Mutating a nanobody against a bacterial heme-binding protein

The target is a bacterial heme-binding protein: MAIKINDFKQISLETVKEMCKAAEEKAKSISISIVFSAVDAGGNLMLLTRMENAFISSIDIAANKAFTALALKQGTHEVTPVIQPGASLYGLQLTNNCRISTFGGGLPIIVDDQVVGAIGVSGGTVEEDMSIAKYALDSINDV

The starting nanobody, numbered sequentially rather than by an antibody scheme: QVQLQESGGGLVQAGGSLRLSCAASGNSFRINSYGWYRQAPGKEREFVAAIWWTGGTFYADSVKGRFTISRDNAKNTVYLQMNSLKPEDTAVYYCASSYPFYWGQGTQVTVSS

All structures and effects on binding described here come from computational prediction, and none is measured.

1. What happens when the binder takes Arg30→Lys and Ser33→Ala in CDR1, along with Ser98→Asn in CDR3? Result: the variant ranks far better than the start and becomes the parent sequence. Lys30 keeps the salt bridge to target Asp113. Ala33 gives up serine's hydrogen bonds to target Gln74 and Glu78 and rests against Glu78 instead. Asn98 hydrogen-bonds to target His77, and the backbones of binder residues 98 and 99 now bond to Glu78. A small nonpolar residue at 33 may free this helix glutamate to engage CDR3, though no mutation is tested alone.

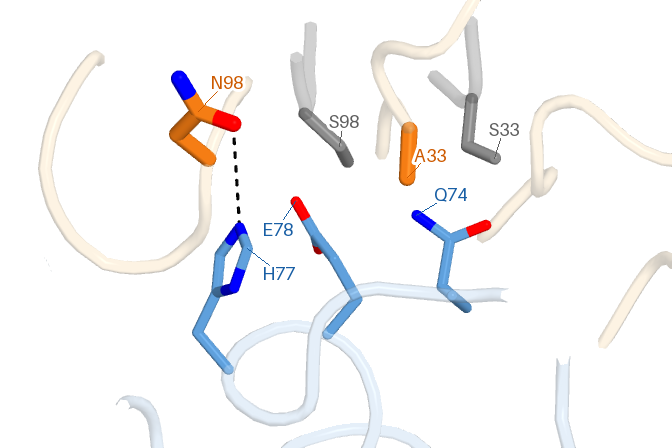
Ser98→Asn and Ser33→Ala, with old side chains in gray, new ones in orange, and target Gln74, His77 and Glu78 in blue. Each close-up shows one of several predicted models, with close polar atoms joined by dashes; some don't hold up in repeat predictions, and the text doesn't count them.

2. How does the binder fare with Ala33→Pro in CDR1, plus Trp52→Ser and Tyr59→Leu in CDR2? Result: it comes out far behind in the prediction, with no reliable placement on the target. In the parent sequence, Trp52 spreads across target Leu72, Gln74, Glu78 and Val79, a surface much too broad for serine to cover. Proline may also distort the binder's backbone beside target Glu78.

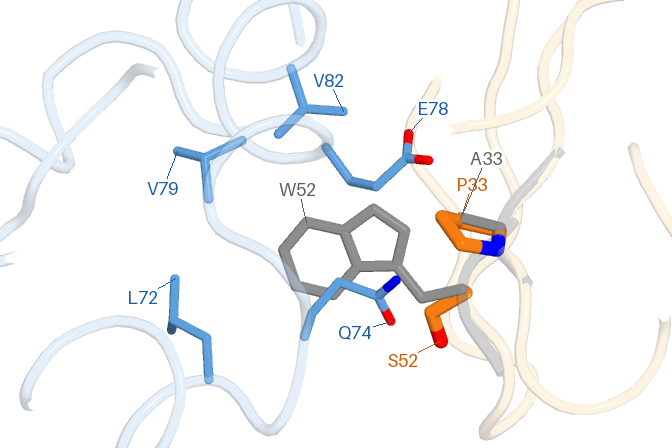
Trp52→Ser and Ala33→Pro, laid onto the parent's pose near target Leu72, Gln74, Glu78 and Val79.

3. Suppose Ala33→Ser is combined with Phe58→Leu and Tyr59→Leu in CDR2: which way does the ranking move? Result: the variant ranks far worse, and its position is uncertain. The parent's Phe58 lies against target Val82, Ser88 and Leu89, while its Tyr59 backbone hydrogen-bonds to Ser88. Leucine is hydrophobic too, but may fit this meeting of helix and loop less well than a flat ring.

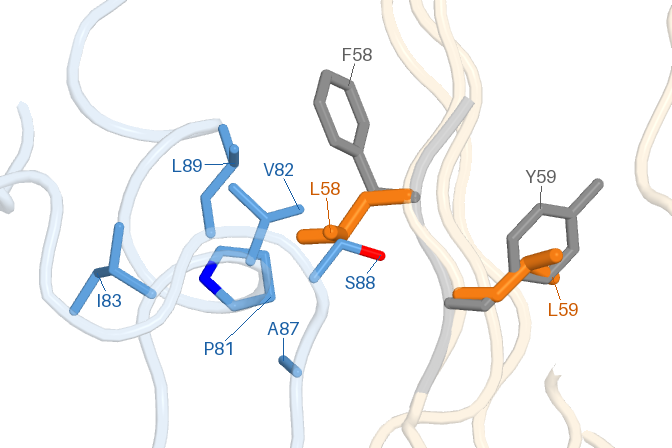
Phe58→Leu and Tyr59→Leu, overlaid on the parent's pose beside target Val82, Ser88 and Leu89.

4. What about Trp52→Lys and Phe58→Met in CDR2, with Phe101→Val in CDR3? Result: this design is predicted to bind far worse, and no dependable complex emerges. Each mutation removes an aromatic ring from the interface, including that of Phe101, which touches target Glu127 and Met130. Lysine would also bring a charge close to target Leu72 and Val79, plausibly a poor match.

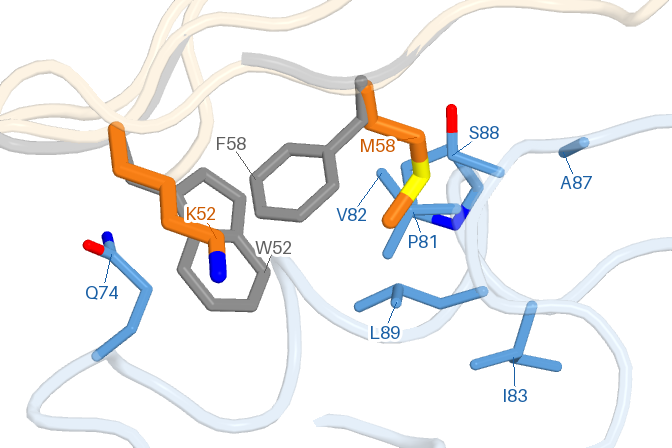
Trp52→Lys and Phe58→Met, placed on the parent's pose with target Gln74, Val82 and Leu89.

5. Where do Ala33→Val, Trp52→Tyr and Phe58→Gln leave the binder? Result: it underperforms heavily in silico, without settling into a clear orientation. Tyrosine keeps a ring at 52, but a smaller one. Glutamine offers a polar amide to hydrophobic target Val82 and Leu89, and valine may crowd target Glu78. Any of these could contribute.

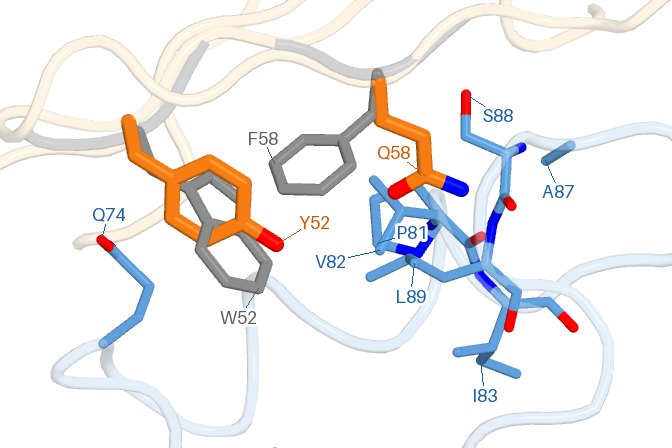
Trp52→Tyr and Phe58→Gln, superimposed on the parent's pose near target Gln74, Val82 and Leu89.

6. What follows from Ile31→Pro in CDR1 and Tyr59→Trp in CDR2? Result: the pair outperforms the parent sequence in silico and is carried forward. Where Ile31 only grazes target Gln74, Pro31 makes a backbone hydrogen bond to it and nestles against target Pro108 and Ile110. Trp59 preserves the backbone bonds to target Ser88 and also leans on that residue, as binder Phe58 loses touch with it. Proline may steady CDR1 against a nonpolar patch, but the gain could come from either mutation.

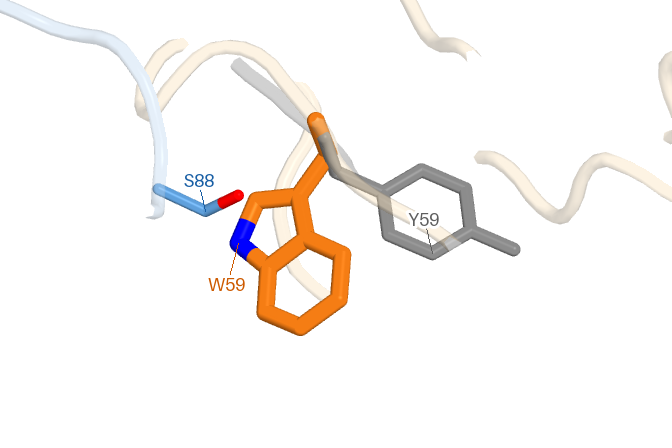
Tyr59→Trp beside target Ser88.

7. Do Phe29→Glu and Pro31→Ala in CDR1, with Ser97→Tyr in CDR3, help or hurt? Result: the design ranks far worse and cannot be placed with confidence. In the parent sequence, Phe29 lies along target Lys134; glutamate could in principle pair with that lysine, but sacrifices the ring. Alanine offers less surface to target Pro108 and Ile110, and tyrosine may not fit where binder Ser97 just brushes target Glu78.

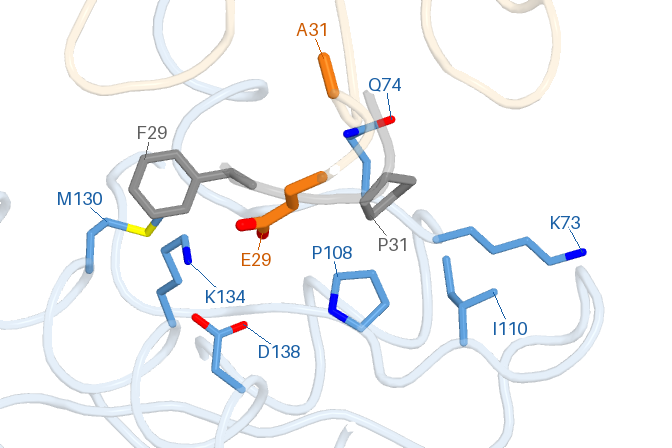
Pro31→Ala and Phe29→Glu, laid onto the parent's pose with target Gln74, Pro108, Ile110 and Lys134.

8. How do Phe58→Arg in CDR2 and Phe101→Leu in CDR3 compare with the parent sequence? Result: predicted binding is far worse, and the geometry of the complex is unresolved. Arginine would put a charge against target Val82 and Leu89, probably an unfavorable setting for it. Leucine also replaces the ring that meets target Met130, so the cause may be shared.

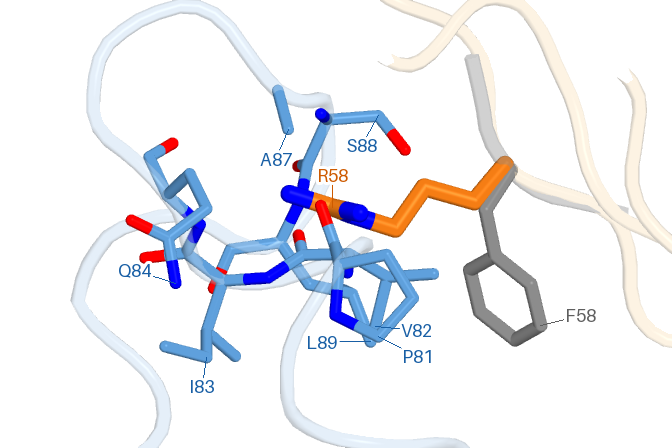
Phe58→Arg, overlaid on the parent's pose near target Val82, Ser88 and Leu89.

9. What if only CDR1 changes, through Phe29→Leu and Pro31→Arg? Result: the variant comes out behind in the prediction. Leu29 loses phenylalanine's contact with target Lys134. Arg31 still touches target Ile110 and gains a salt bridge to Asp113, but lacks proline's contacts with target Gln74 and Pro108. The new charge pair apparently does not repay those losses.

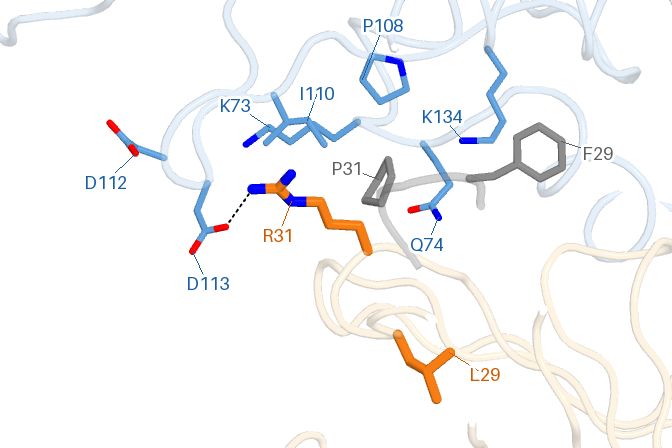
Pro31→Arg and Phe29→Leu with target Gln74, Pro108, Ile110, Asp113 and Lys134.

10. What comes of two reversions, Pro31→Ile and Asn98→Ser, together with Asn32→Lys in CDR1? Result: they underperform by a wide margin in silico, leaving no trustworthy model of the interface. The reversions alter binder residues whose backbones bond to target Gln74 and Glu78, respectively, and may unsettle both loops. Asn32 has no consistent partner on the target, so the contacts say little about lysine's role.

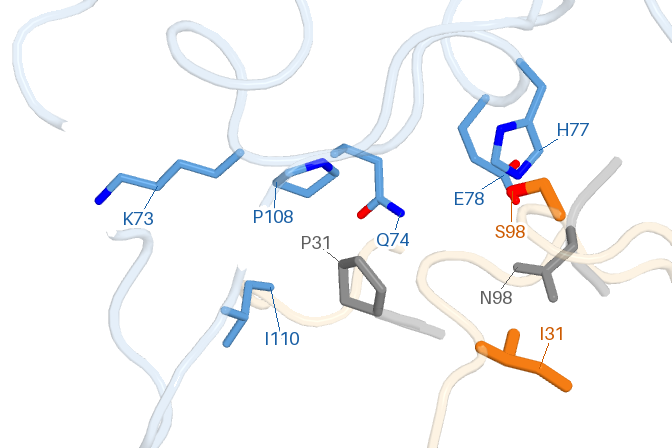
Pro31→Ile and Asn98→Ser, set on the parent's pose beside target Gln74, Glu78, Pro108 and Ile110.

11. Which way do Ser28→His and Ala33→Ser, both in CDR1, tip the comparison? Result: the design ranks worse. Binder position 28 makes no lasting contact before or after, which points toward 33. Ser33 regains its hydrogen bonds to target Gln74 and Glu78, and binder Trp52 reaches target Val82, but the backbones of binder Asn98 and Tyr99 let go of Glu78. This mirrors round 1 and suggests that a hydroxyl at 33 competes with CDR3 for the glutamate.

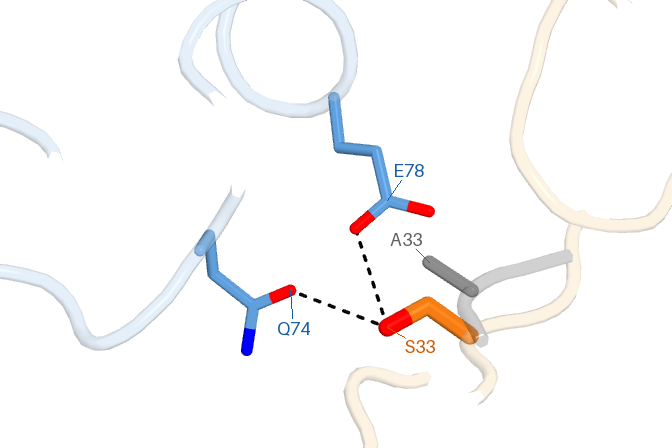
Ala33→Ser beside target Gln74 and Glu78.

12. And what of Ser28→Tyr and Ala33→Thr, joined by Ala50→Met in CDR2? Result: the prediction puts this variant far behind. Tyr28 finds no steady partner. Thr33, like serine, hydrogen-bonds to target Gln74 and Glu78, and again the CDR3 backbone bonds to Glu78 disappear, supporting the idea of competition. Met50 presses on target Pro81 and Val82, whereas alanine hardly reaches Val82. The contacts do not show why the drop is larger than in round 11.

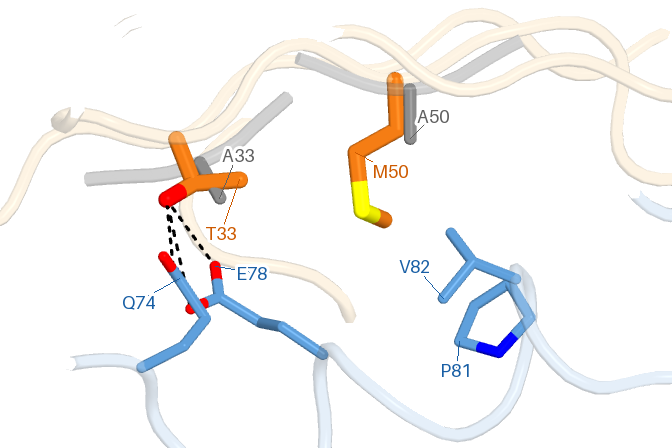
Ala33→Thr and Ala50→Met with target Gln74, Glu78, Pro81 and Val82.

13. How does the binder respond to Lys30→Arg in CDR1, with Asn98→Asp and Phe101→Met in CDR3? Result: it is predicted to bind better, and all three mutations enter the parent sequence. Lys30 has by now no stable contact, and arginine restores the salt bridge to target Asp113. Asp98 trades a backbone bond to target Glu78 for a hydrogen bond to His77 and a salt bridge to Lys134. These gains seem to outweigh two possible costs: Asp98 sits near the like charge of Glu78, and Met101 only skims target Lys134, where phenylalanine rested on target Met130.

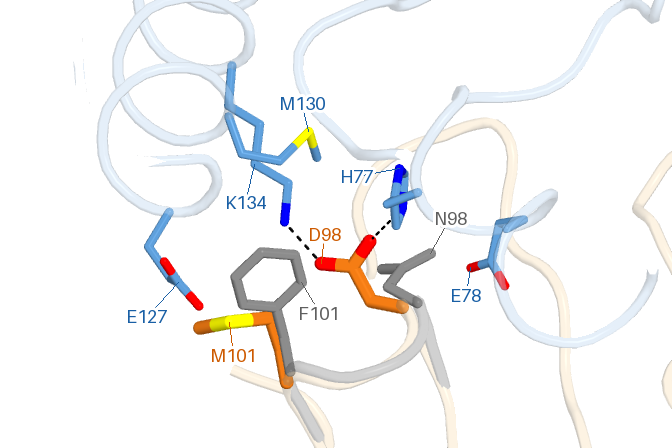
Asn98→Asp and Phe101→Met with target His77, Glu78, Met130 and Lys134.

14. What is the effect of Phe58→Val in CDR2 and Tyr99→Trp in CDR3? Result: the pair ranks far worse, with no convincing bound arrangement. Valine may be too short to span target Val82 and Leu89. The parent's Tyr99 bonds through its backbone to target Glu78 and sits against Thr80 and Pro81 on the same helix, where a larger ring might not fit.

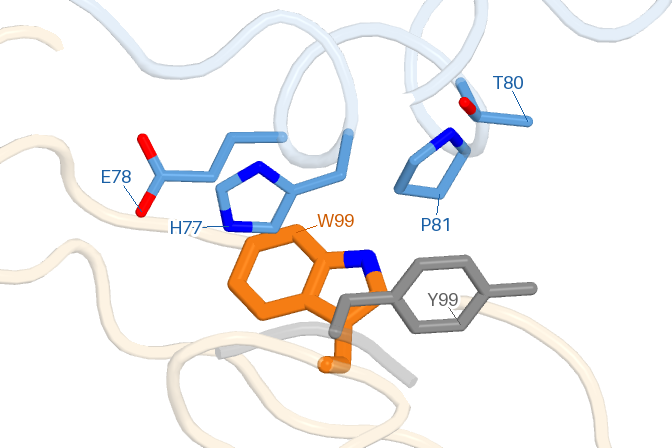
Tyr99→Trp near target His77, Glu78, Thr80 and Pro81.

15. Where does a design with Arg30→Lys, Pro31→Phe and Phe58→Pro land? Result: it comes out far behind in the prediction, and its placement is unreliable. Lysine may hold target Asp113 less steadily than arginine, and phenylalanine may be too bulky for proline's place against target Ile110. Proline at 58 removes the ring facing target Val82 and Leu89 and could disturb the adjacent backbone bonds to target Ser88.

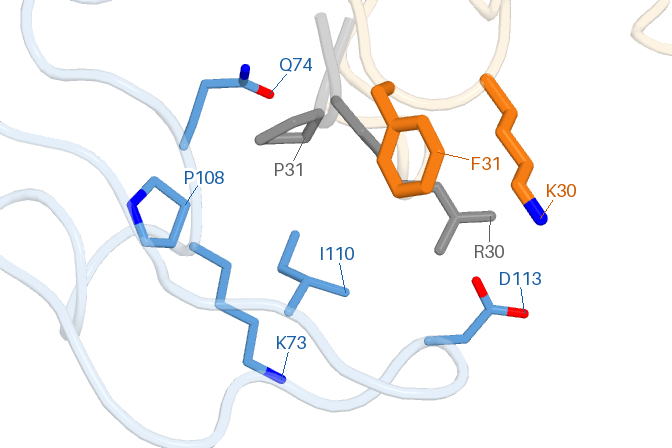
Pro31→Phe and Arg30→Lys, laid onto the parent's pose near target Pro108, Ile110 and Asp113.

The best design is that of round 13, which ranks far better than the start. It carries Ile31→Pro, Ser33→Ala, Tyr59→Trp, Ser98→Asp and Phe101→Met, and its interface is predicted with confidence.

Its sequence is: QVQLQESGGGLVQAGGSLRLSCAASGNSFRPNAYGWYRQAPGKEREFVAAIWWTGGTFWADSVKGRFTISRDNAKNTVYLQMNSLKPEDTAVYYCASDYPMYWGQGTQVTVSS

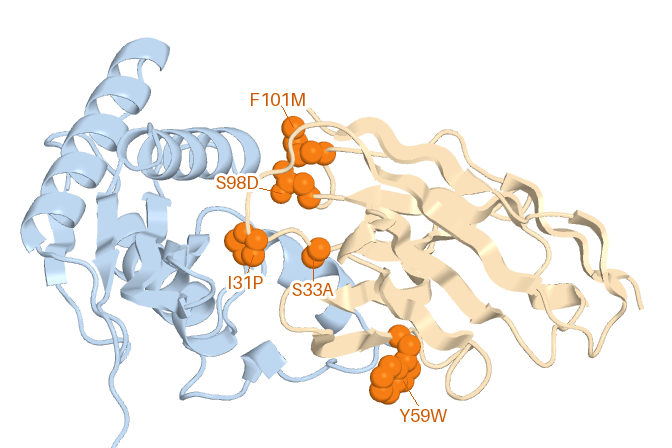
The whole final complex, with the target in pale blue, the binder in pale orange and side chains that differ from the start as orange spheres.

What, then, does this target want from a binder? The predictions favor aromatic side chains along the target helix from His77 to Val82 and its flanking residues. Binder Trp52 covers target Leu72 and Val79, Phe58 covers target Val82 and Leu89, and binder Tyr37, Phe47 and Tyr99 gather around target Pro81. Binder Pro31 and Trp53 supply nonpolar surface for target Ile110, while the backbones of binder Trp59 and Asp61 bond to the target loop at Ser88 and Gly86. The favored charges are Arg30, facing target Asp113, and Asp98, facing target Lys134 and His77. At binder position 33, the preference is for small, nonpolar alanine, which appears to leave target Glu78 available to the CDR3 backbone.

The predictions argue against a hydroxyl or extra bulk at 33, and against replacing binder Pro31, Trp52 or Phe58. Every variant with such a change ranks below its parent, though each also carries other mutations, so these preferences are inferred from recurring patterns.